Scientist: How does a small protein grip a surface where greasy side chains and exposed strand edges lie among lysines and arginines? That is the problem posed by this site on an RTX toxin-activating lysine-acyltransferase from an unclassified Duganella. The binder is a 65-residue minibinder.

Target sequence: MSKSLIVICPKVAPSQKSEAELLGAMVWLWMNSSTHCRCPLEDLHRLLMPAIKTGQFVLALQNDETQQPVGLMTWANLTPEAELRYLQTLDRTLQPRDWEEGDRPWILDIVAPFGDISPLVSAIRHVLPMGSFRSLYHRGHETGLKVQHFKCLGVTKAEQAHYWASRPLPQNFNK

Starting binder: VIIFEYDDDEEVQLQAFKEAFNIEDDDPEFTDSDVRAMMTGKPDEDGEEFWKNPSLRLLRLLLSR

Structure prediction before any mutation:
Amino acid sequence: MSKSLIVICPKVAPSQKSEAELLGAMVWLWMNSSTHCRCPLEDLHRLLMPAIKTGQFVLALQNDETQQPVGLMTWANLTPEAELRYLQTLDRTLQPRDWEEGDRPWILDIVAPFGDISPLVSAIRHVLPMGSFRSLYHRGHETGLKVQHFKCLGVTKAEQAHYWASRPLPQNFNK
Amino acid sequence: VIIFEYDDDEEVQLQAFKEAFNIEDDDPEFTDSDVRAMMTGKPDEDGEEFWKNPSLRLLRLLLSR
């Protein structure tokens, strides 16, 4: 069955929403997420405001009169040095300036507290220009974090492999 | 603003998800059941969410005091 979402991504198309409106929608999603709702307010400055300032987010709204926020993805374009800090300390040492300084895109967060994440993932892979991202993932019972790669629609496995071959992870992280 | 249209059929979404993450039909790490669990965002049998609750949130809470 065909469905639709309103998608906001300033890197692809300008948004008329103010920064406060965007923050409100993002906090709405965090407030309704069992994993985000206990985050201290100061995390907004480090994890949401840089996404808003750089335009490096995909925000999905219901395509109806309510336009209720339903999904959010944020990403940063890390330098090799910032990537190493992210792998060592996660988001604790990333600064707002780190988000737009490199050519190693990382999905930092995906938030969809009201349903399945697959519509958001579909939107991300269709809406963003050709490219690929790294992300950390954790399988429920496993104790460690692993790196996975995401590719947007129209990116071949060969193109993705070529892009990341010149951008290797630190040797001791992914032997 | 973008209006994004998609097919909500589960098999269509499953294949699109697998393509995005380079998960093959006989992938050694992820079965189709694993992928469907990732797509729902629901906790696994041990109460652990796959994507919505990366260990980053728990780790940050523990490390931040």

Colleague: A binder has to cover the hydrocarbon while giving the charges and backbone groups suitable partners. All the structures and binding effects we discuss are computed, not measured. Each replacement is in the binder, and each variant is compared with the parent, the best design so far.

Scientist: Sum up what Phe4Ala with Trp51Asp does to binding.

Colleague: Predicted binding is about unaltered. In the binder's strand, Ala4 keeps the backbone hydrogen bond to target Leu5 and touches Ala123, but loses the ring's contacts with Ser122 and His126. Loop residue 51 trades target Ile117 and Gln148 for His138. The contacts don't explain why losing both rings costs so little.

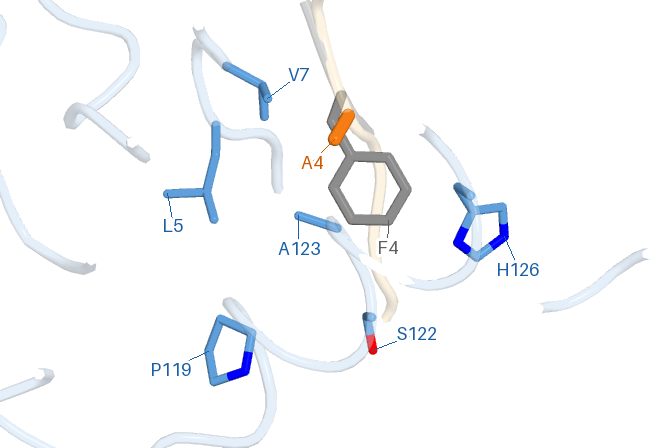
Phe4Ala near target Leu5, Ser122, Ala123 and His126, with the old side chain gray, the new one orange and target residues blue. These views use one predicted model apiece and draw its polar contacts as dashes; the description keeps to bonds found in a majority of the models.

Scientist: Does Asp34Pro with Arg57His enhance binding?

Colleague: No, computed binding stays about level. Proline removes the second helix's salt bridge to target Arg139, while position 57, in the third helix, has no steady partner either way. Binder Glu49 gains a backbone hydrogen bond to target Gly140, which may offset the loss.

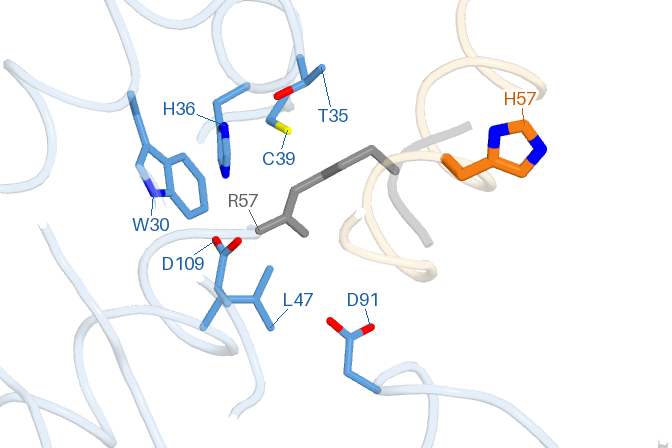
Arg57His, with target Thr35, His36, Leu47 and Asp109.

Scientist: Does Arg60Gln with Leu61Tyr sacrifice binding strength?

Colleague: No, predicted strength is preserved. Both lie in the third helix. Arg60 only grazes target Cys39, and Gln60 merely brushes Thr35 and Arg38. Neither residue at 61 makes lasting contact, so there seems little to lose.

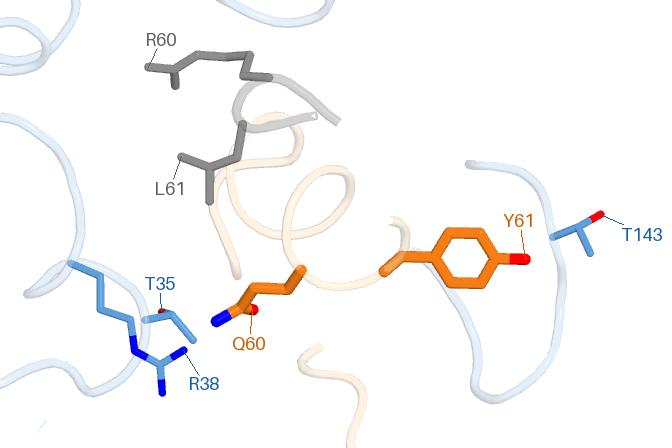
Arg60Gln and Leu61Tyr near target Thr35, Arg38 and Thr143, with the old binder overlaid on the new pose.

Scientist: Would Glu48Asp bind better or worse than the parent?

Colleague: Better, by prediction, and it becomes the parent. In this loop, Glu48 simply rests against target Gly140. Asp48 lies against Arg139, forms a salt bridge with it and hydrogen-bonds to the Gly140 backbone. Binder Glu49 also gains backbone pairing with target His138. The charge is unchanged, so the shorter side chain probably positions it better.

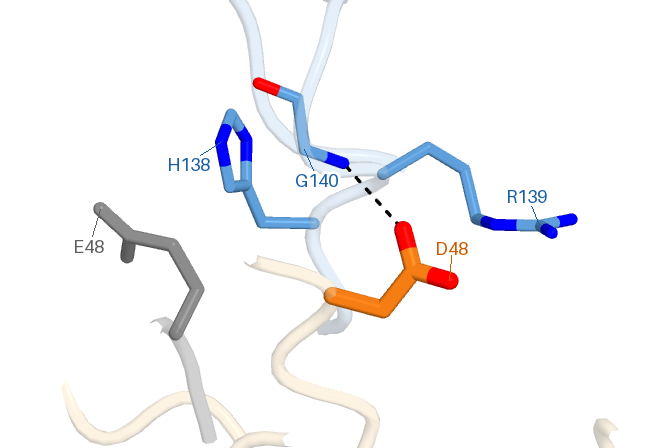
Glu48Asp beside target His138, Arg139 and Gly140, with the old binder overlaid on the new pose.

Scientist: Suppose we introduce Phe4Tyr and Asp48Tyr. What happens?

Colleague: Predicted binding decreases. Tyr4 retains the phenylalanine's contacts and adds hydrogen bonds to target Ser122. Tyr48, however, gives up the Arg139 salt bridge and the Gly140 hydrogen bond, only skimming His138 and Gly140. That looks the likelier cause, though this pair cannot separate them.

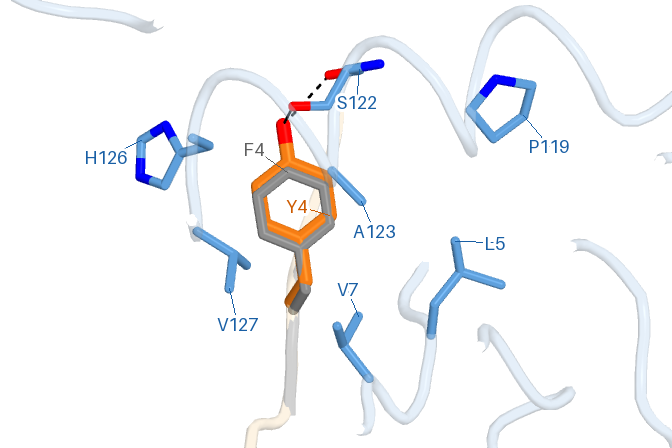
Phe4Tyr among target Leu5, Ser122, Ala123 and His126.

Scientist: What is the consequence of Ile2Val with Trp51Phe?

Colleague: Little change in modelled binding. Val2 keeps the strand's backbone bond to target Val7 and still touches Val127, but loses side-chain contact with Val7, Val12 and Ala13. In this parent, Trp51 lies against target Ile107, Ile110 and Ile117, and Phe51 retains the latter two. The smaller hydrophobic residues apparently suffice.

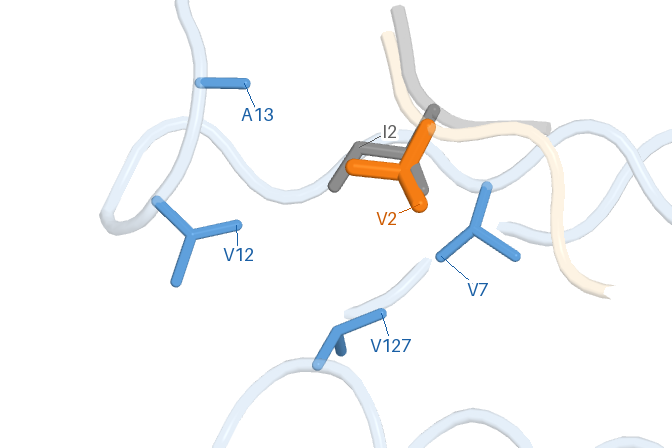
Ile2Val with target Val7, Val12, Ala13 and Val127.

Scientist: Does Tyr6Trp improve binding?

Colleague: No, it is predicted to be much the same. Tryptophan preserves the strand's backbone bond to target Lys3 and sits against Lys3, Leu5 and Pro119, dropping Ser4. The larger ring finds no new partner.

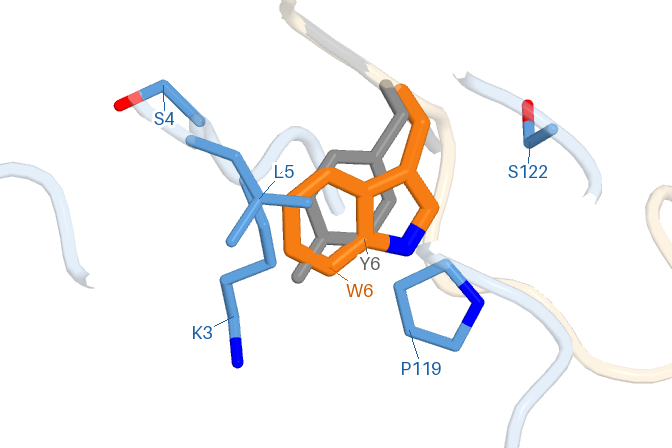
Tyr6Trp beside target Lys3, Ser4, Leu5 and Pro119.

Scientist: Does Asp48Lys cost any strength?

Colleague: Yes, predicted strength is sacrificed. Lysine still touches target Arg139, but puts a positive charge beside it, and both the salt bridge and the Gly140 hydrogen bond disappear. Together with the glutamate and tyrosine variants, this suggests a preference for a short acidic side chain.

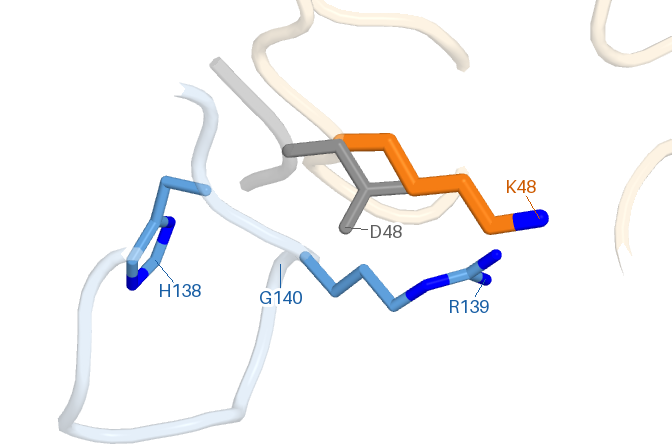
Asp48Lys beside target His138, Arg139 and Gly140.

Scientist: Is Trp51Ile better or worse than the parent?

Colleague: Neither; the prediction is about the same. Isoleucine keeps target Ile110 but loses Ile107 and Ile117. Elsewhere, binder Phe30 gains contact with target Arg139. Despite its broad hydrophobic contact, the tryptophan appears replaceable.

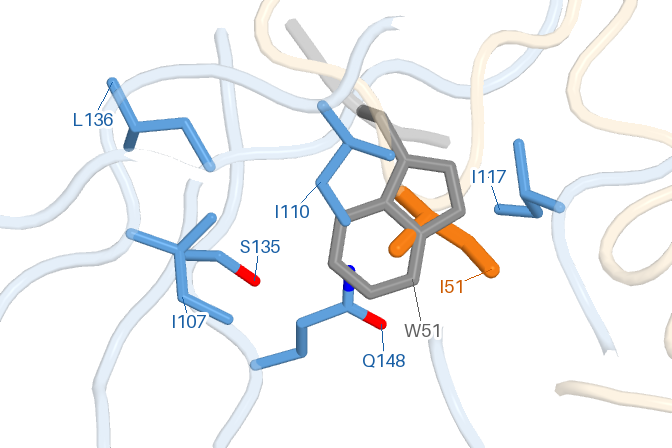
Trp51Ile near target Ile107, Ile110 and Ile117.

Scientist: What happens if we bring in Arg57Glu?

Colleague: Computed binding stays put. Neither side chain engages the target steadily, which probably explains why this helix position tolerates a charge reversal, unlike position 48.

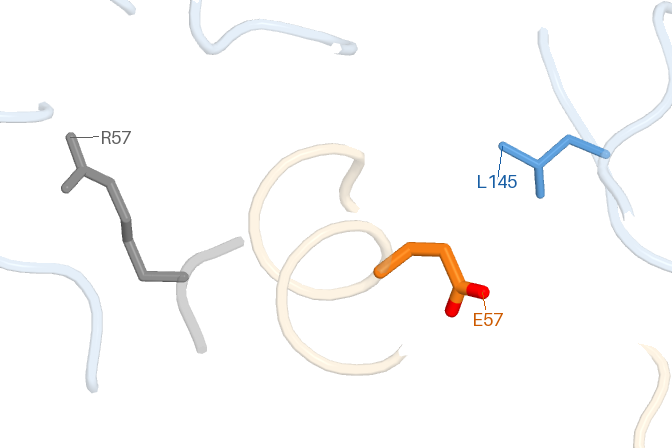
Arg57Glu and target Leu145, with the old binder overlaid on the new pose.

Scientist: How would you summarise Gln13Tyr with Glu19Asp?

Colleague: Enhanced binding is predicted, and this variant becomes the parent. Both sit in the first helix. Gln13 touches target Ser118, and the tyrosine ring extends that contact to Pro119. Asp19 keeps the glutamate's salt bridge to target Arg125 and its backbone hydrogen bond to Lys151, and adds a salt bridge to that lysine. Binder Trp51 also reaches target Phe150. A ring against proline and an acid between two cations both make chemical sense, but neither can take the credit alone.

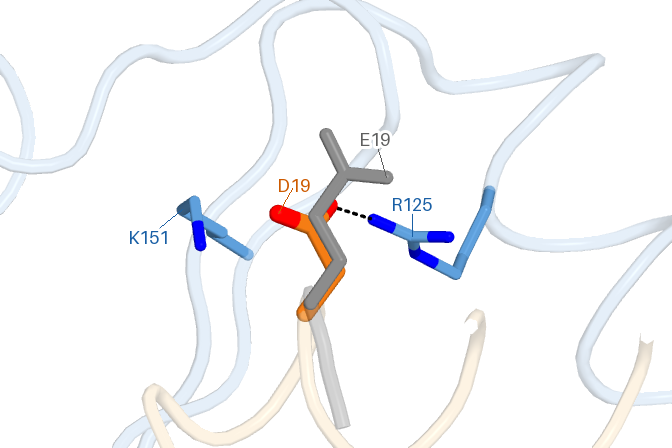
Glu19Asp with target Arg125 and Lys151.

Scientist: Does Ala16Glu with Leu58Phe strengthen binding?

Colleague: No, predicted binding is essentially unaltered. In the first helix, Ala16 hardly reaches target Arg125, whereas Glu16 hydrogen-bonds to Ser122. In the third, Phe58 grazes target Arg92 where leucine had no steady partner. Binder Trp51 loses target Phe150, perhaps cancelling these small gains.

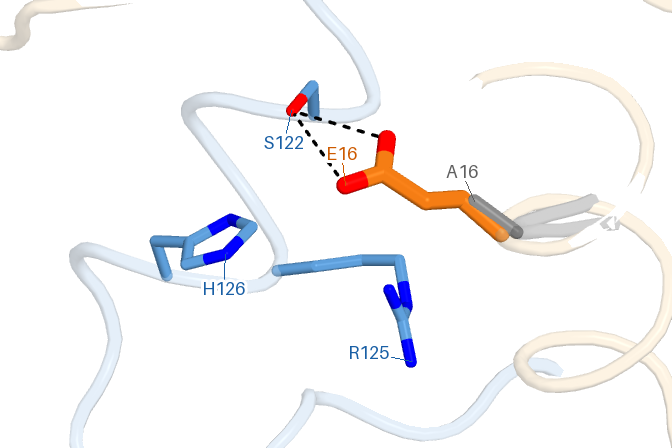
Ala16Glu near target Ser122, Arg125 and His126.

Scientist: Does Asn53Phe give up binding strength?

Colleague: Yes, a great deal, according to the prediction. Loop residue Asn53 rests against target His36, while phenylalanine goes to Ile107, Ile110 and Ile117, the patch Trp51 covers in the parent. Meanwhile binder Asp48 loses its hold on target Arg139 and Gly140. I infer that burying the new ring rearranges the loop at the expense of that anchor.

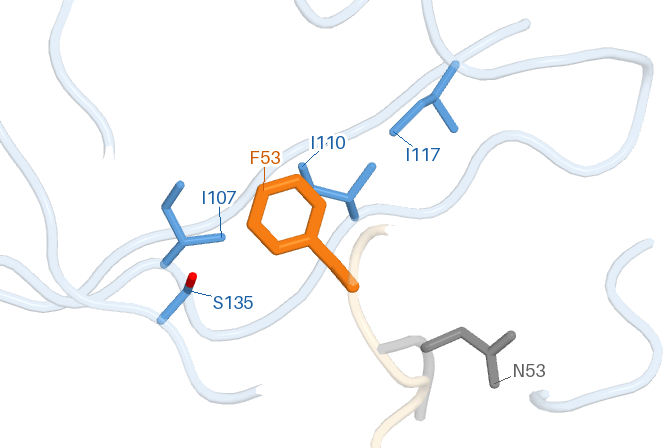
Asn53Phe near target Ile107, Ile110 and Ile117, with the old binder overlaid on the new pose.

Scientist: Would Lys52Leu do better or worse than the parent?

Colleague: Far worse in the prediction. Lys52 makes a backbone hydrogen bond with target Leu136 and lies against Leu136 and Leu145. Leu52 has only glancing contact with Ile117, Leu136 and Tyr137, and the pose shifts. Binder Asn53 takes over the Leu136 pairing, and Asp48 again loses its contacts. The loop seems to slip along the target's strand.

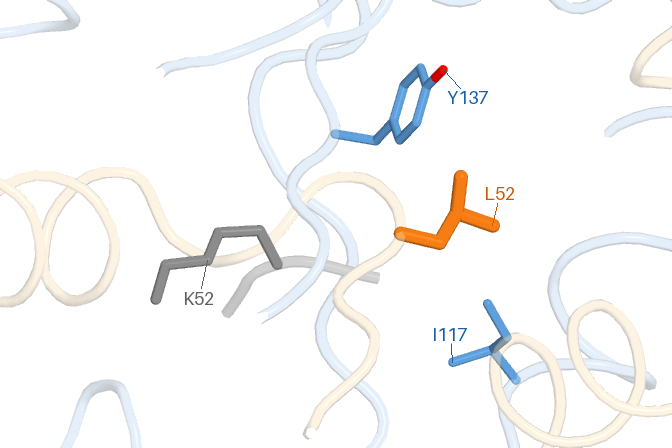
Lys52Leu near target Ile117 and Tyr137, with the old binder overlaid on the new pose.

Scientist: Say we combine Asn53Phe with Leu56Val. What then?

Colleague: Predicted binding falls sharply. Position 53 again leaves target His36, this time for Ile110 and Ile117, and position 56, in the third helix, swaps target Arg92 for Leu47. Binder Asp48 comes away once more. Asn53Phe does similar damage alone, so the valine need not be to blame.

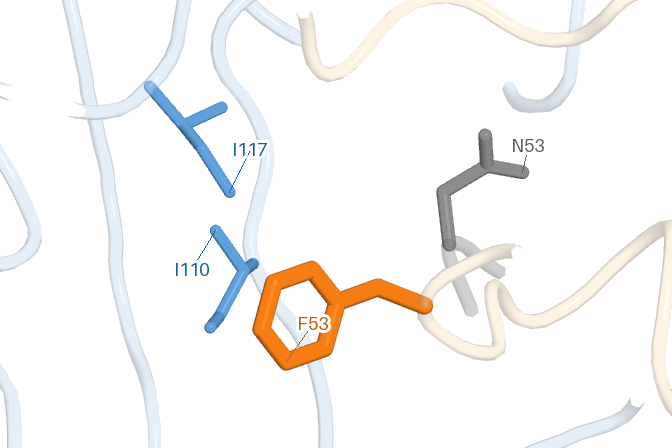
Asn53Phe near target Ile110 and Ile117, with the old binder overlaid on the new pose.

Scientist: What is the upshot of Asn22Pro?

Colleague: Greatly reduced binding is predicted, and the pose is too uncertain to read new contacts from. Asn22, in the loop after the first helix, hydrogen-bonds to target Lys151 and Gln160 and rests against Lys157. Proline lacks the side-chain amide and restricts the backbone, and either could matter.

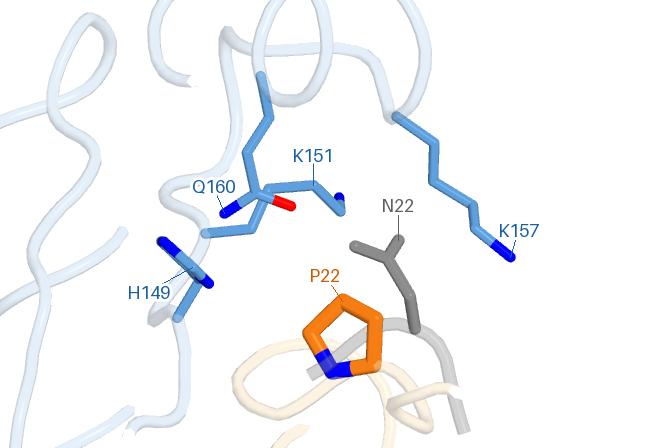
Asn22Pro with target Lys151, Lys157 and Gln160.

Scientist: Does Ala16Glu with Asn53Phe enhance binding?

Colleague: No, it reduces predicted binding. Glu16 again hydrogen-bonds to target Ser122, and Phe53 leaves His36 for Ile107, Ile110, Ile117 and Phe150. The pose shifts and binder Asp48 loses its contacts. The drop is smaller than with Asn53Phe alone, but even this wider hydrophobic contact doesn't seem to repay the loss.

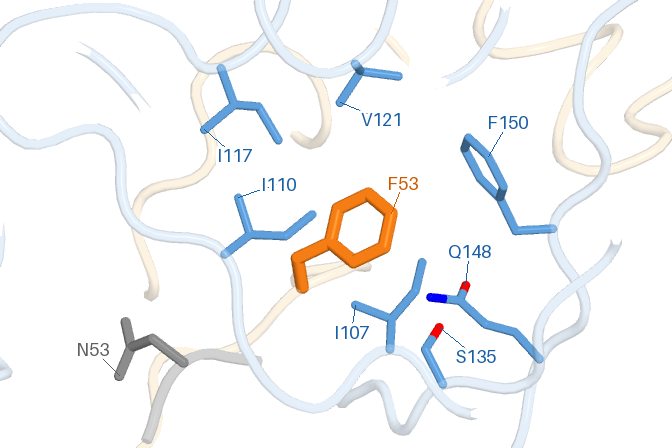
Asn53Phe among target Ile107, Ile110, Ile117 and Phe150, with the old binder overlaid on the new pose.

Scientist: Is strength sacrificed with Lys52Asp?

Colleague: No, computed strength is preserved. Aspartate loses target Leu145 but still touches Leu136 and keeps the backbone bond to it. Since opposite charges both serve and leucine does not, what probably counts is a polar residue that leaves the backbone pairing in place.

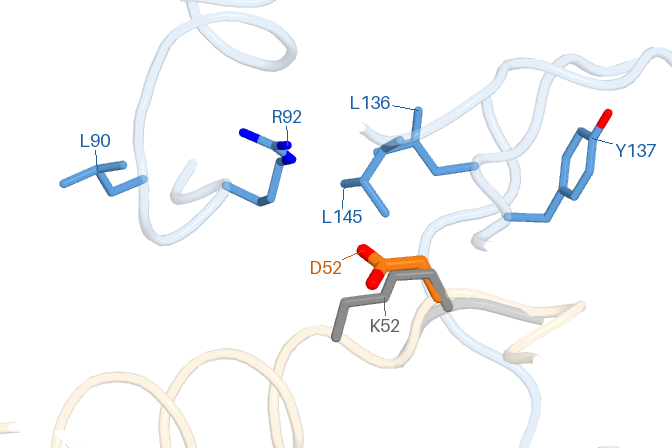
Lys52Asp near target Leu136, Tyr137 and Leu145.

Scientist: Would Ala20Gln with Met39Ile bind better or worse?

Colleague: Much worse, by prediction. In the first helix, Gln20 keeps alanine's contacts with target Arg125, Phe150 and Lys151 and adds a hydrogen bond to Arg125. In the second, Ile39 keeps the backbone bond to target Ile117 and adds one to Ser118. However, binder Tyr13 loses target Pro119, and Trp51 loses Ile107 and Phe150. These changes don't readily explain so large a drop, and neither replacement can be singled out.

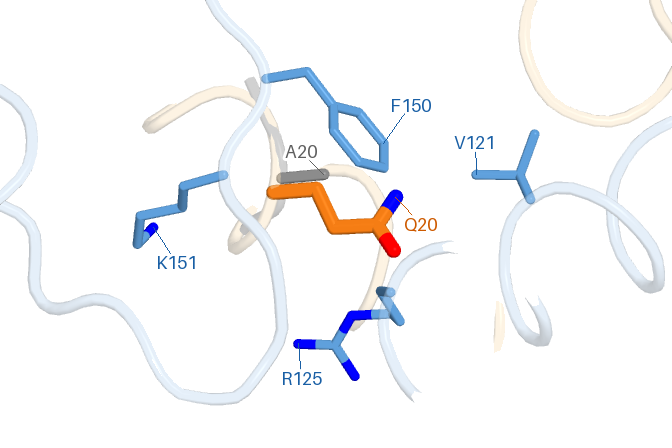
Ala20Gln among target Val121, Arg125, Phe150 and Lys151.

Scientist: Which design comes out best overall?

Colleague: The one carrying Glu48Asp, Gln13Tyr and Glu19Asp. It is predicted to bind better than the starting design, and its interface is modelled with confidence.

Final binder: VIIFEYDDDEEVYLQAFKDAFNIEDDDPEFTDSDVRAMMTGKPDEDGDEFWKNPSLRLLRLLLSR

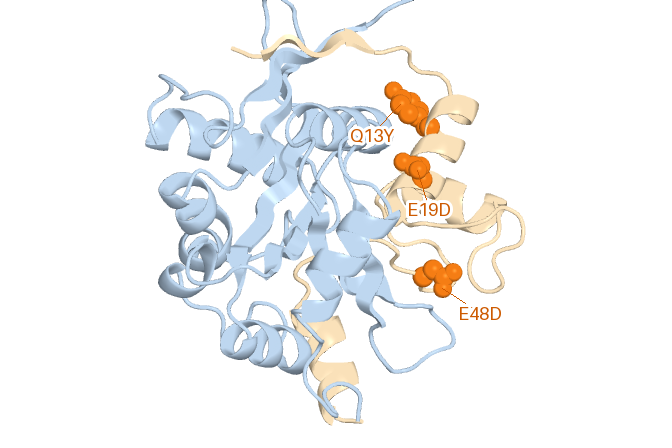
The whole final complex, with the target pale blue, the binder pale orange and the side chains that differ from the start as orange spheres.

Scientist: So what does this target want from a binder?

Colleague: The predictions favor well-placed acids against its positive charges. The clearest case is aspartate at binder position 48, facing target Arg139. They also favor aspartate at 19, between target Arg125 and Lys151, together with tyrosine at 13, against Ser118 and Pro119. Asparagine is preferred to proline at 22, where it bonds to target Lys151 and Gln160.

Backbone pairing runs through much of the interface. Binder positions 2, 4 and 6 pair with target Val7, Leu5 and Lys3, and positions 49 and 52 with His138 and Leu136. The first three tolerate hydrophobic side chains of different sizes, while 52 appears to need a polar one. Binder Phe17 and Phe21 cover target Ile117, Val121 and Phe150, though neither is varied here. Position 51 is forgiving, and 57, 58, 60 and 61 seem to contribute little.

The predictions argue against lysine at 48, proline at 22, and the pairs Phe4Tyr with Asp48Tyr and Ala20Gln with Met39Ile. They also disfavor leucine at 52 and phenylalanine at 53, where added hydrophobicity appears to pull the binder's loop away from target Arg139.